Q: What is the target, and where does the binder sit on it?

The target sequence: MSTALIILNGVKISTDKQGRYRLNDLHKASGGEAKHQPSLWSTNQQTQALVDLLKKETLGNPIVSIEGRKGGTYACKELVYAYAMWISPEFHLHVIRTFDAVIMSEYKAKQD

The starting binder, a nanobody: EVQLVESGGGLVQAGGSLRLSCVASGIDLRISIVAWYRQPPGNERDWVATIVRGSPIYADSVKGRFTVSRDNAKNTLYLQMNSLEPEDTATYYCWDQIDDIWGQGTLVTVSS

This is the structural model for those sequences.
Amino acid sequence: MSTALIILNGVKISTDKQGRYRLNDLHKASGGEAKHQPSLWSTNQQTQALVDLLKKETLGNPIVSIEGRKGGTYACKELVYAYAMWISPEFHLHVIRTFDAVIMSEYKAKQD
Amino acid sequence: EVQLVESGGGLVQAGGSLRLSCVASGIDLRISIVAWYRQPPGNERDWVATIVRGSPIYADSVKGRFTVSRDNAKNTLYLQMNSLEPEDTATYYCWDQIDDIWGQGTLVTVSS
Repeated sequence: MSTALIILNGVKISTDKQGRYRLNDLHKASGGEAKHQPSLWSTNQQTQALVDLLKKETLGNPIVSIEGRKGGTYACKELVYAYAMWISPEFHLHVIRTFDAVIMSEYKAKQD
Repeated sequence: EVQLVESGGGLVQAGGSLRLSCVASGIDLRISIVAWYRQPPGNERDWVATIVRGSPIYADSVKGRFTVSRDNAKNTLYLQMNSLEPEDTATYYCWDQIDDIWGQGTLVTVSS
């Protein structure tokens, strides 16, 4: 199933085949500051606790790291929101509103 | 059918101001994600600003000089450009991210 196009601040947010979003693209969209690298966020204790909760609720892995040229950290929508808040409240709101607008457009199309 | 029509481009001296309009048909700008891009002569399109839910975000190169606003009654998006510089010379496009529809563009030329 294809995932709708998400663009934040001129940066396309890549997805994997399971519809998870590349956090490295969100990092770029947020300004690319070193202190906001996804690896720093993904290894903190509160993030790991959230990942554990998500694993209990679903059968899939909510976050994966891939090496190589198109590698990066790919995360489900809930973790995207948490990452965005970790960066800043302003970025968090922008991400939520963007995802909401895209999701709402898909939802209306399916109900027709 | 979805259509975006830009207007308001022209020749202006450095330091001047210009307001661009993007009139939308077949889409509701209140619920879409709409962006301004510009294409300088001989270059690729560059992101300028995005508005979602009335919340604008700007590229660093235009922050403080450009303002995006929306007139819901006219279903029109505006780009107010102040303190224009020669490097702002470009064809300006509005883009509806949800429908992946571009306008035809409007040329802005800033002379020194």

A: The target is a KilA-N domain-containing protein from Enterobacterales, possibly just one domain of it. The binder rests on a helical stretch of the target, from His94 to Ser105, and on a loop carrying Ile7, Asn9 and Gly10. Numbering runs sequentially along each chain, without an antibody scheme. Every structure and binding outcome here comes from computation rather than experiment.

Q: The first candidate changes isoleucine 33 to arginine in CDR1 and isoleucine 98 to asparagine in CDR3. Ile33 packs against target Thr98 and Ala101, and Ile98 against target Val102 and Ser105. Does this reduce predicted affinity?

A: Yes, it reduces it, and no reliable pose emerges. Polar side chains may suit this largely nonpolar patch poorly, though either change could be responsible.

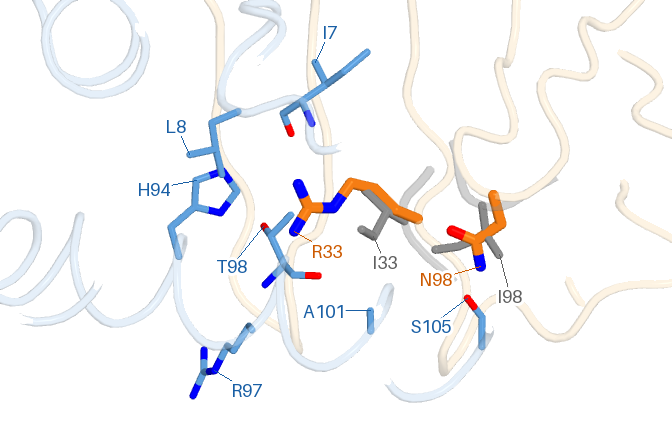
Isoleucine 33 to arginine and isoleucine 98 to asparagine, overlaid on the earlier pose near target Thr98, Ala101 and Ser105, with old side chains gray, new ones orange and target residues blue. Throughout, dashed lines are the polar contacts of just the one model drawn; the description keeps to bonds found in a majority of the models.

Q: Next come isoleucine 33 to leucine, at the same patch, and valine 52 to leucine in CDR2, where the valine lies against target Arg97. Might this candidate be expected to bind more poorly?

A: Yes, poorer binding is expected, and its placement is uncertain. Both changes stay hydrophobic, so shape may matter: leucine branches farther from the backbone than either original.

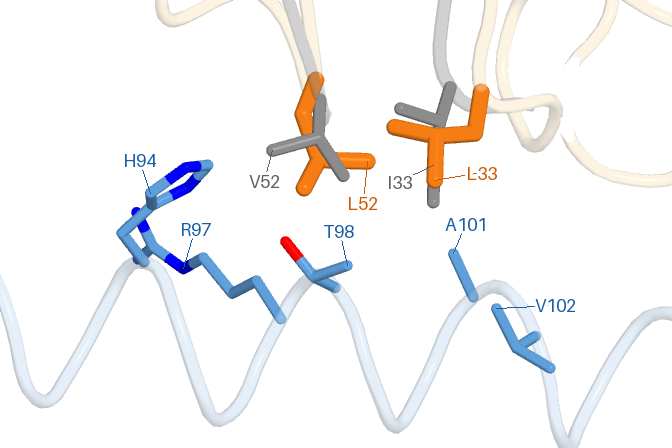
Valine 52 to leucine and isoleucine 33 to leucine, near target Arg97, Thr98 and Ala101.

Q: What's the verdict on isoleucine 33 to histidine with serine 55 to threonine? Besides Ile33's packing, this involves a CDR2 serine that grazes target Arg97.

A: Unfavourable, with weaker predicted binding and no dependable pose. A polar ring may fit badly against target Thr98 and Ala101, but the threonine could also contribute.

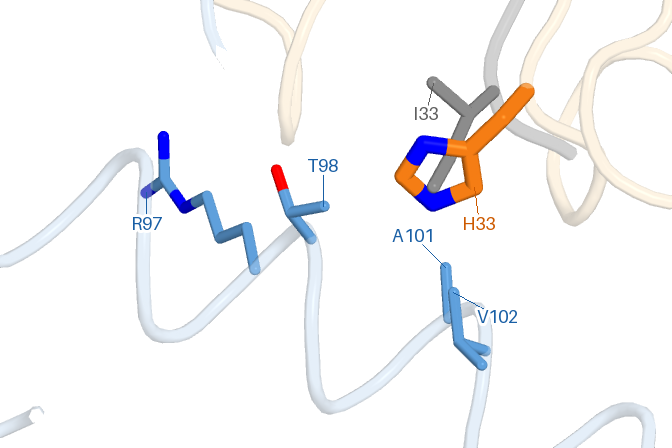
Isoleucine 33 to histidine, overlaid on the earlier pose near target Thr98 and Ala101.

Q: Take valine 52 to glutamine, beside target Arg97, and isoleucine 98 to leucine, beside target Val102 and Ser105. Is this candidate worse at binding than the running best?

A: Yes, it is predicted to be worse, so the starting design stays. With no trustworthy pose, I can only suggest that a longer polar side chain or altered branching disturbs the packing.

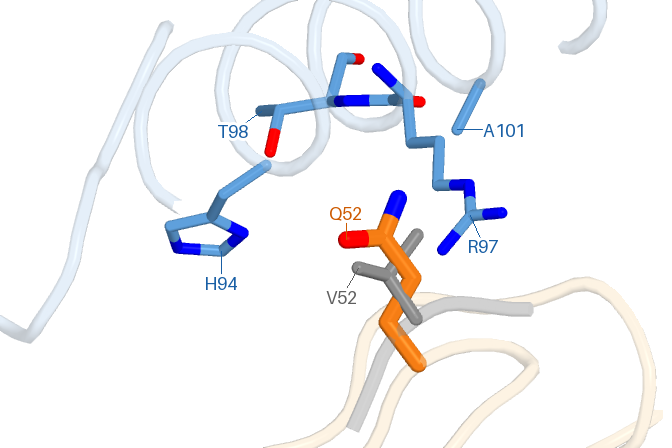
Valine 52 to glutamine, near target His94 and Arg97.

Q: Now isoleucine 33 to valine, isoleucine 57 to valine and glutamine 97 to arginine. The originals touch target Thr98 and Ala101, His94, and Ile7, respectively. How does this fare against the running best?

A: It fares worse in the prediction, without a settled pose. Shortening two side chains may leave gaps, and arginine brings charge near a hydrophobic residue, but the effects cannot be separated.

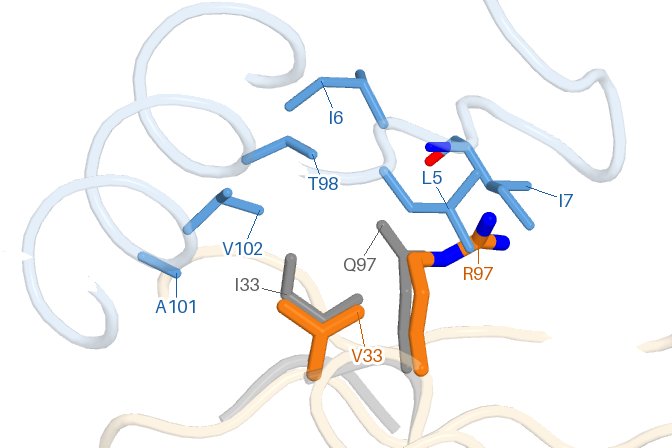
Glutamine 97 to arginine and isoleucine 33 to valine, overlaid on the earlier pose near target Ile7, Thr98 and Ala101.

Q: In CDR2, Ile57 packs against target His94. Does isoleucine 57 to methionine, alone, weaken the interaction?

A: No, the modelled interaction tightens greatly, and this becomes the running best. Met57 keeps target His94 and also reaches Asn9. Binder Val52 now meets target His94 too, and backbone hydrogen bonds link binder Arg53 to target Arg97 and binder Ser55 to target His94. The longer, flexible side chain probably bridges the target's loop and helix, helping CDR2 settle.

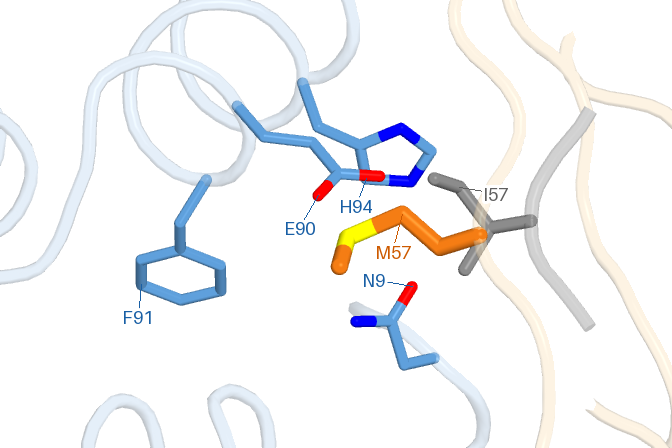
Isoleucine 57 to methionine, near target Asn9 and His94.

Q: Binder Ile31 brushes target Ala101, and binder Gln97 rests on target Ile7. Do isoleucine 31 to alanine and glutamine 97 to isoleucine reduce predicted affinity?

A: Yes, sharply, and the pose becomes unreliable. Gln97 has the firmer contact, making its loss the likelier cause, though neither change is isolated.

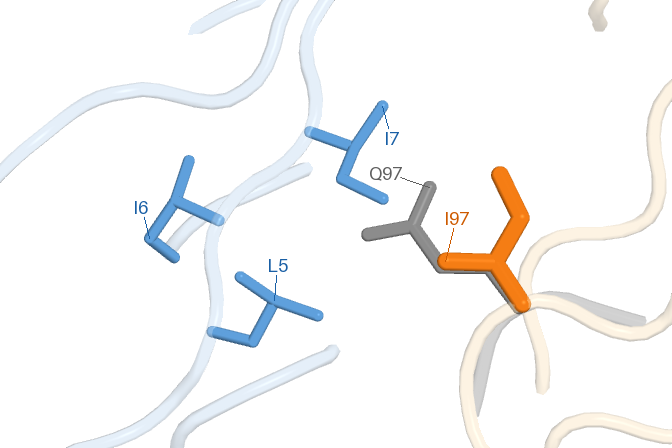
Glutamine 97 to isoleucine, overlaid on the earlier pose near target Ile7.

Q: In CDR2, Gly54 only skims target Arg97, as Pro56 does target Glu90 and His94. Might glycine 54 to glutamate with proline 56 to isoleucine be expected to bind more poorly?

A: No; it should bind better, and both changes carry forward. Glu54 lightly touches target Arg97, and Ile56 target Glu90. Binder Ser55 gains packing against target His94, while the two recent backbone hydrogen bonds disappear. The contacts do not clearly explain the gain; an acid near arginine or a reshaped loop may help.

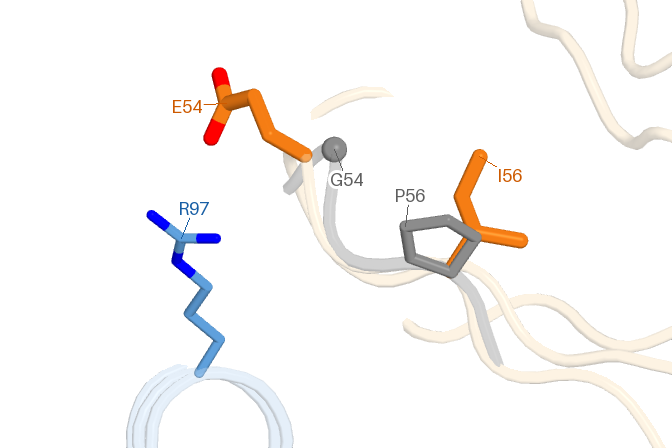
Proline 56 to isoleucine and glycine 54 to glutamate, with target Arg97.

Q: What's the verdict on isoleucine 31 to leucine and isoleucine 56 to arginine? Ile31 just reaches target Ala101 and Lys108, and Ile56 target Glu90.

A: Neutral. Predicted binding is about unchanged, so neither is kept. Leu31 still brushes target Ala101, and Arg56 grazes target Glu90 without forming a salt bridge. Both positions seem peripheral.

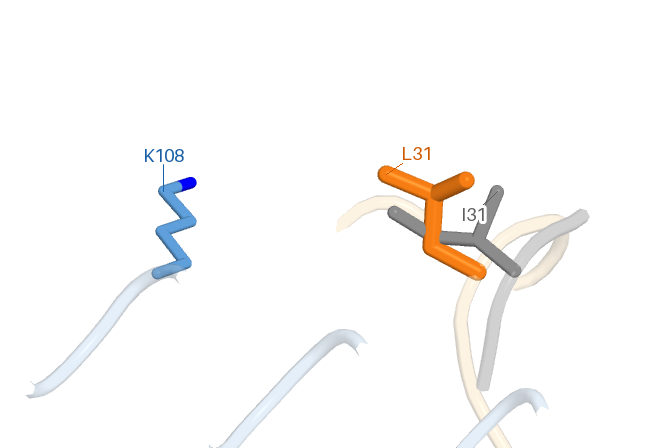
Isoleucine 31 to leucine, with target Lys108.

Q: Consider serine 55 to methionine, glutamine 97 to alanine and isoleucine 98 to valine. Ser55 packs against target His94 and hydrogen-bonds to Arg97, Gln97 contacts target Ile7, and Ile98 covers target Ala101, Val102 and Ser105. Is this worse than the running best?

A: Yes, it is predicted to be far worse, with no credible pose. Removing a hydroxyl and trimming two CDR3 side chains plausibly loosens several contacts at once.

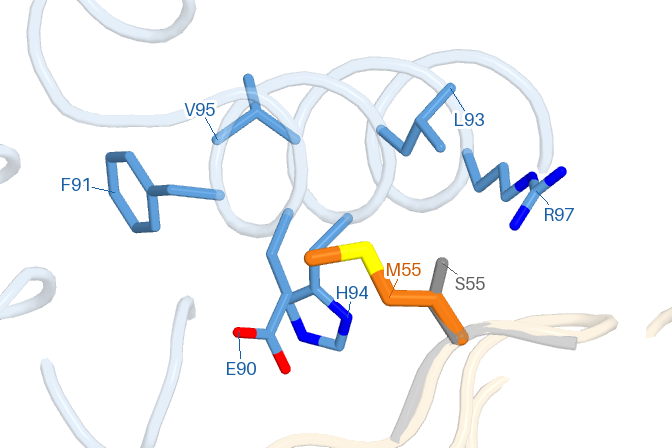
Serine 55 to methionine, overlaid on the earlier pose near target His94 and Arg97.

Q: Then come arginine 30 to glutamate, threonine 50 to valine and tryptophan 95 to tyrosine. Arg30 has no steady contact, Thr50 lies against target His94, and Trp95 against target Ile7. How does this candidate fare?

A: It fares better in the prediction and becomes the running best. Glu30 makes no lasting contact, Val50 grazes target Asn9 and His94, and Tyr95 only brushes target Ile7. Binder Gln97, however, gains a hydrogen bond to that isoleucine's backbone. The smaller ring may let CDR3 seat differently, but no single change can be credited.

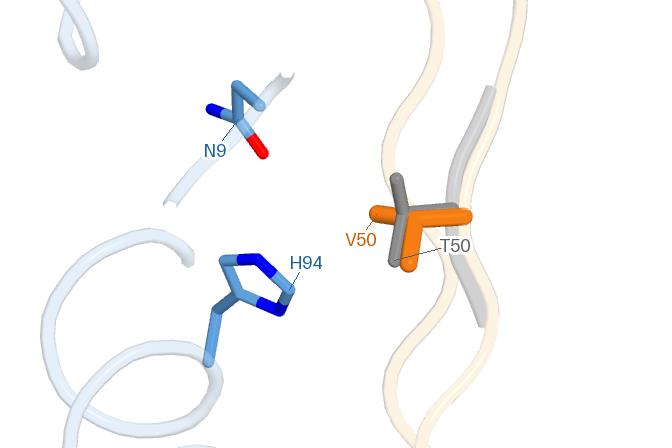
Threonine 50 to valine, near target Asn9 and His94.

Q: Binder Ser55 now both packs against and hydrogen-bonds to target His94, while Asp99 in CDR3 has no steady partner. Do serine 55 to glycine and aspartate 99 to threonine weaken the interaction?

A: Yes, they weaken the modelled interaction. Gly55 merely skims target Arg97, and Thr99 finds no partner. Binder Arg53 loses its packing against target Arg97, along with that close pairing of like charges. Losing the serine's hold on the histidine is the likelier cause.

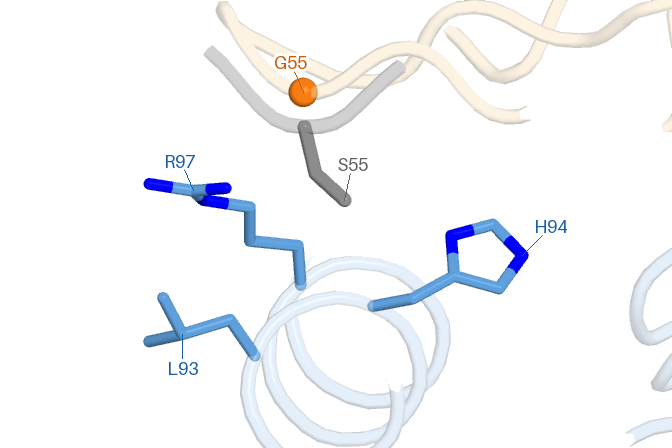
Serine 55 to glycine, near target His94 and Arg97.

Q: Binder Ile31 sits at the fringe of target Ala101 and Lys108. Does isoleucine 31 to glutamate reduce predicted affinity?

A: No, it leaves it about as is, and the change is not kept. Glu31 does form a salt bridge with target Lys108, but at an exposed edge, water probably competes away much of the benefit.

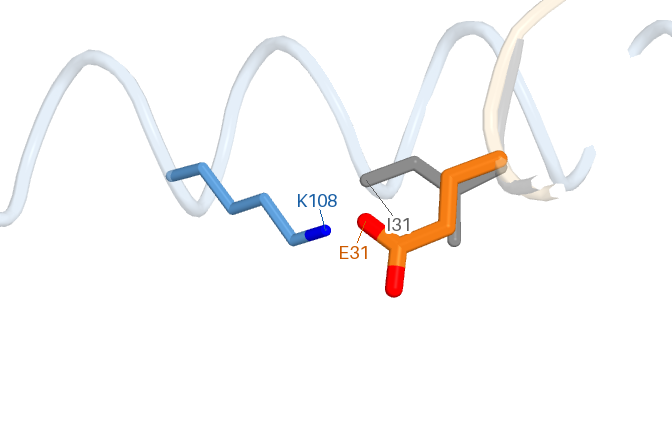
Isoleucine 31 to glutamate, with target Lys108.

Q: Take valine 50 to threonine, glutamate 54 to tyrosine and glutamine 97 to tyrosine. Val50 grazes target Asn9 and His94, Glu54 now forms a salt bridge with target Arg97, and Gln97 packs against target Ile7 and bonds to its backbone. Might poorer binding be expected?

A: Yes, much poorer binding is expected. Thr50 and Val52 pack against target His94, and Tyr97 keeps target Ile7 but hydrogen-bonds to the Gly10 backbone instead. Tyr54 hardly reaches target Arg97, and binder Arg53 moves from that arginine and loses its salt bridge to target Asp100. The new contacts apparently cannot replace the lost polar ones.

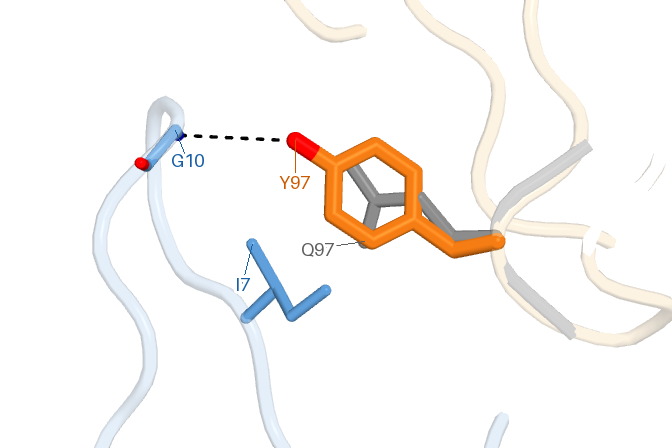
Glutamine 97 to tyrosine, near target Ile7 and Gly10.

Q: What's the verdict on aspartate 99 to asparagine, where the aspartate has no steady target contact?

A: Neutral, with predicted binding unchanged and the running best retained. Asn99 also lacks a partner. Binder Arg53 loses its salt bridge to target Asp100, suggesting that this pair is not decisive alone.

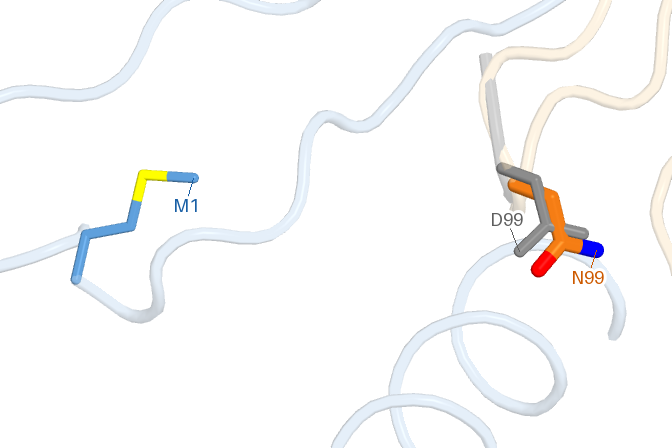
Aspartate 99 to asparagine, with target Met1.

Q: Leu29 in CDR1 makes no consistent contact with the target. Is leucine 29 to valine worse than the running best?

A: No, it is predicted to be equivalent, and it is not adopted. Val29 also stays off the target, which probably explains the tolerance.

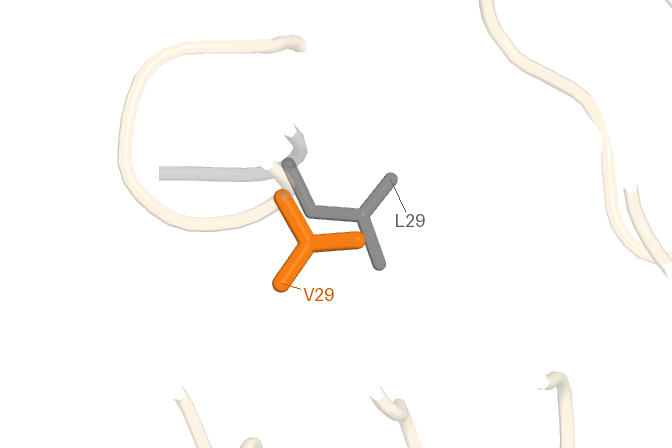
Leucine 29 to valine, with no target residue close enough to show.

Q: Binder Tyr95 lightly touches target Ile7. How does tyrosine 95 to alanine fare against the running best?

A: It fares far worse in the prediction. Ala95 has no steady contact, and binder Arg53 shifts from target Arg97 to pack against Ala101. So light a lost contact hardly explains the drop; the aromatic ring may support CDR3's shape.

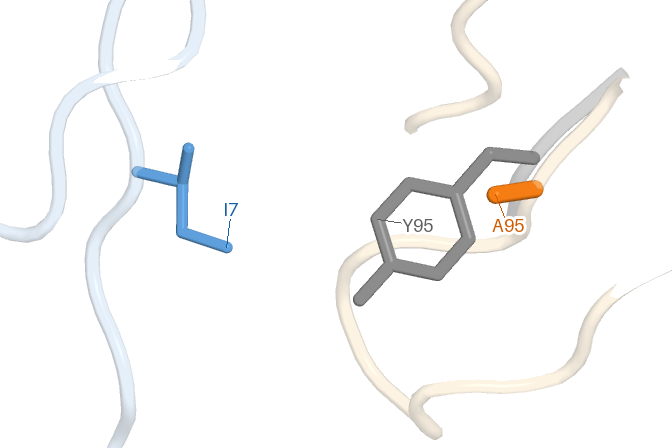
Tyrosine 95 to alanine, with target Ile7.

Q: Which design is best overall?

A: The one combining isoleucine 57 to methionine, glycine 54 to glutamate, proline 56 to isoleucine, arginine 30 to glutamate, threonine 50 to valine and tryptophan 95 to tyrosine. It is predicted to bind far better than the start, with a confidently modelled interface.

Its sequence: EVQLVESGGGLVQAGGSLRLSCVASGIDLEISIVAWYRQPPGNERDWVAVIVRESIMYADSVKGRFTVSRDNAKNTLYLQMNSLEPEDTATYYCYDQIDDIWGQGTLVTVSS

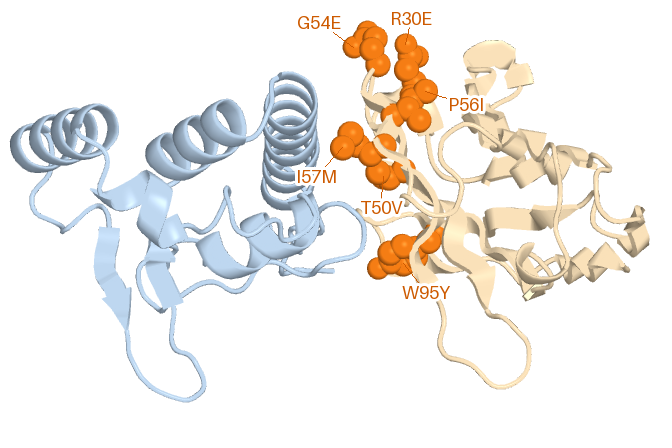
The final complex, with the target pale blue, the binder pale orange and side chains that differ from the start as orange spheres.

Q: What does this target want from a binder?

A: The predictions favour nonpolar packing along the target's helix: binder Ile33 on Thr98 and Ala101, Val52 on Arg97, and Ile98 on Val102 and Ser105. On the target's loop, framework Trp47 covers Asn9 and Gly10. The clearest single gain is the long, flexible Met57, which spans target Asn9, Glu90 and His94.

Among polar contacts, they favour a small hydroxyl at binder position 55 for target His94, an acid at 54 for target Arg97, and glutamine at 97 for the target's Ile7 backbone. Binder Arg53 adds a salt bridge to target Asp100.

They argue against stripping the aromatic ring from binder position 95. Replacing binder Ile33, Val52, Ser55, Gln97 or Ile98 also looks risky, although those changes only appear in combinations. Extra charge pairs at the rim bring no predicted gain.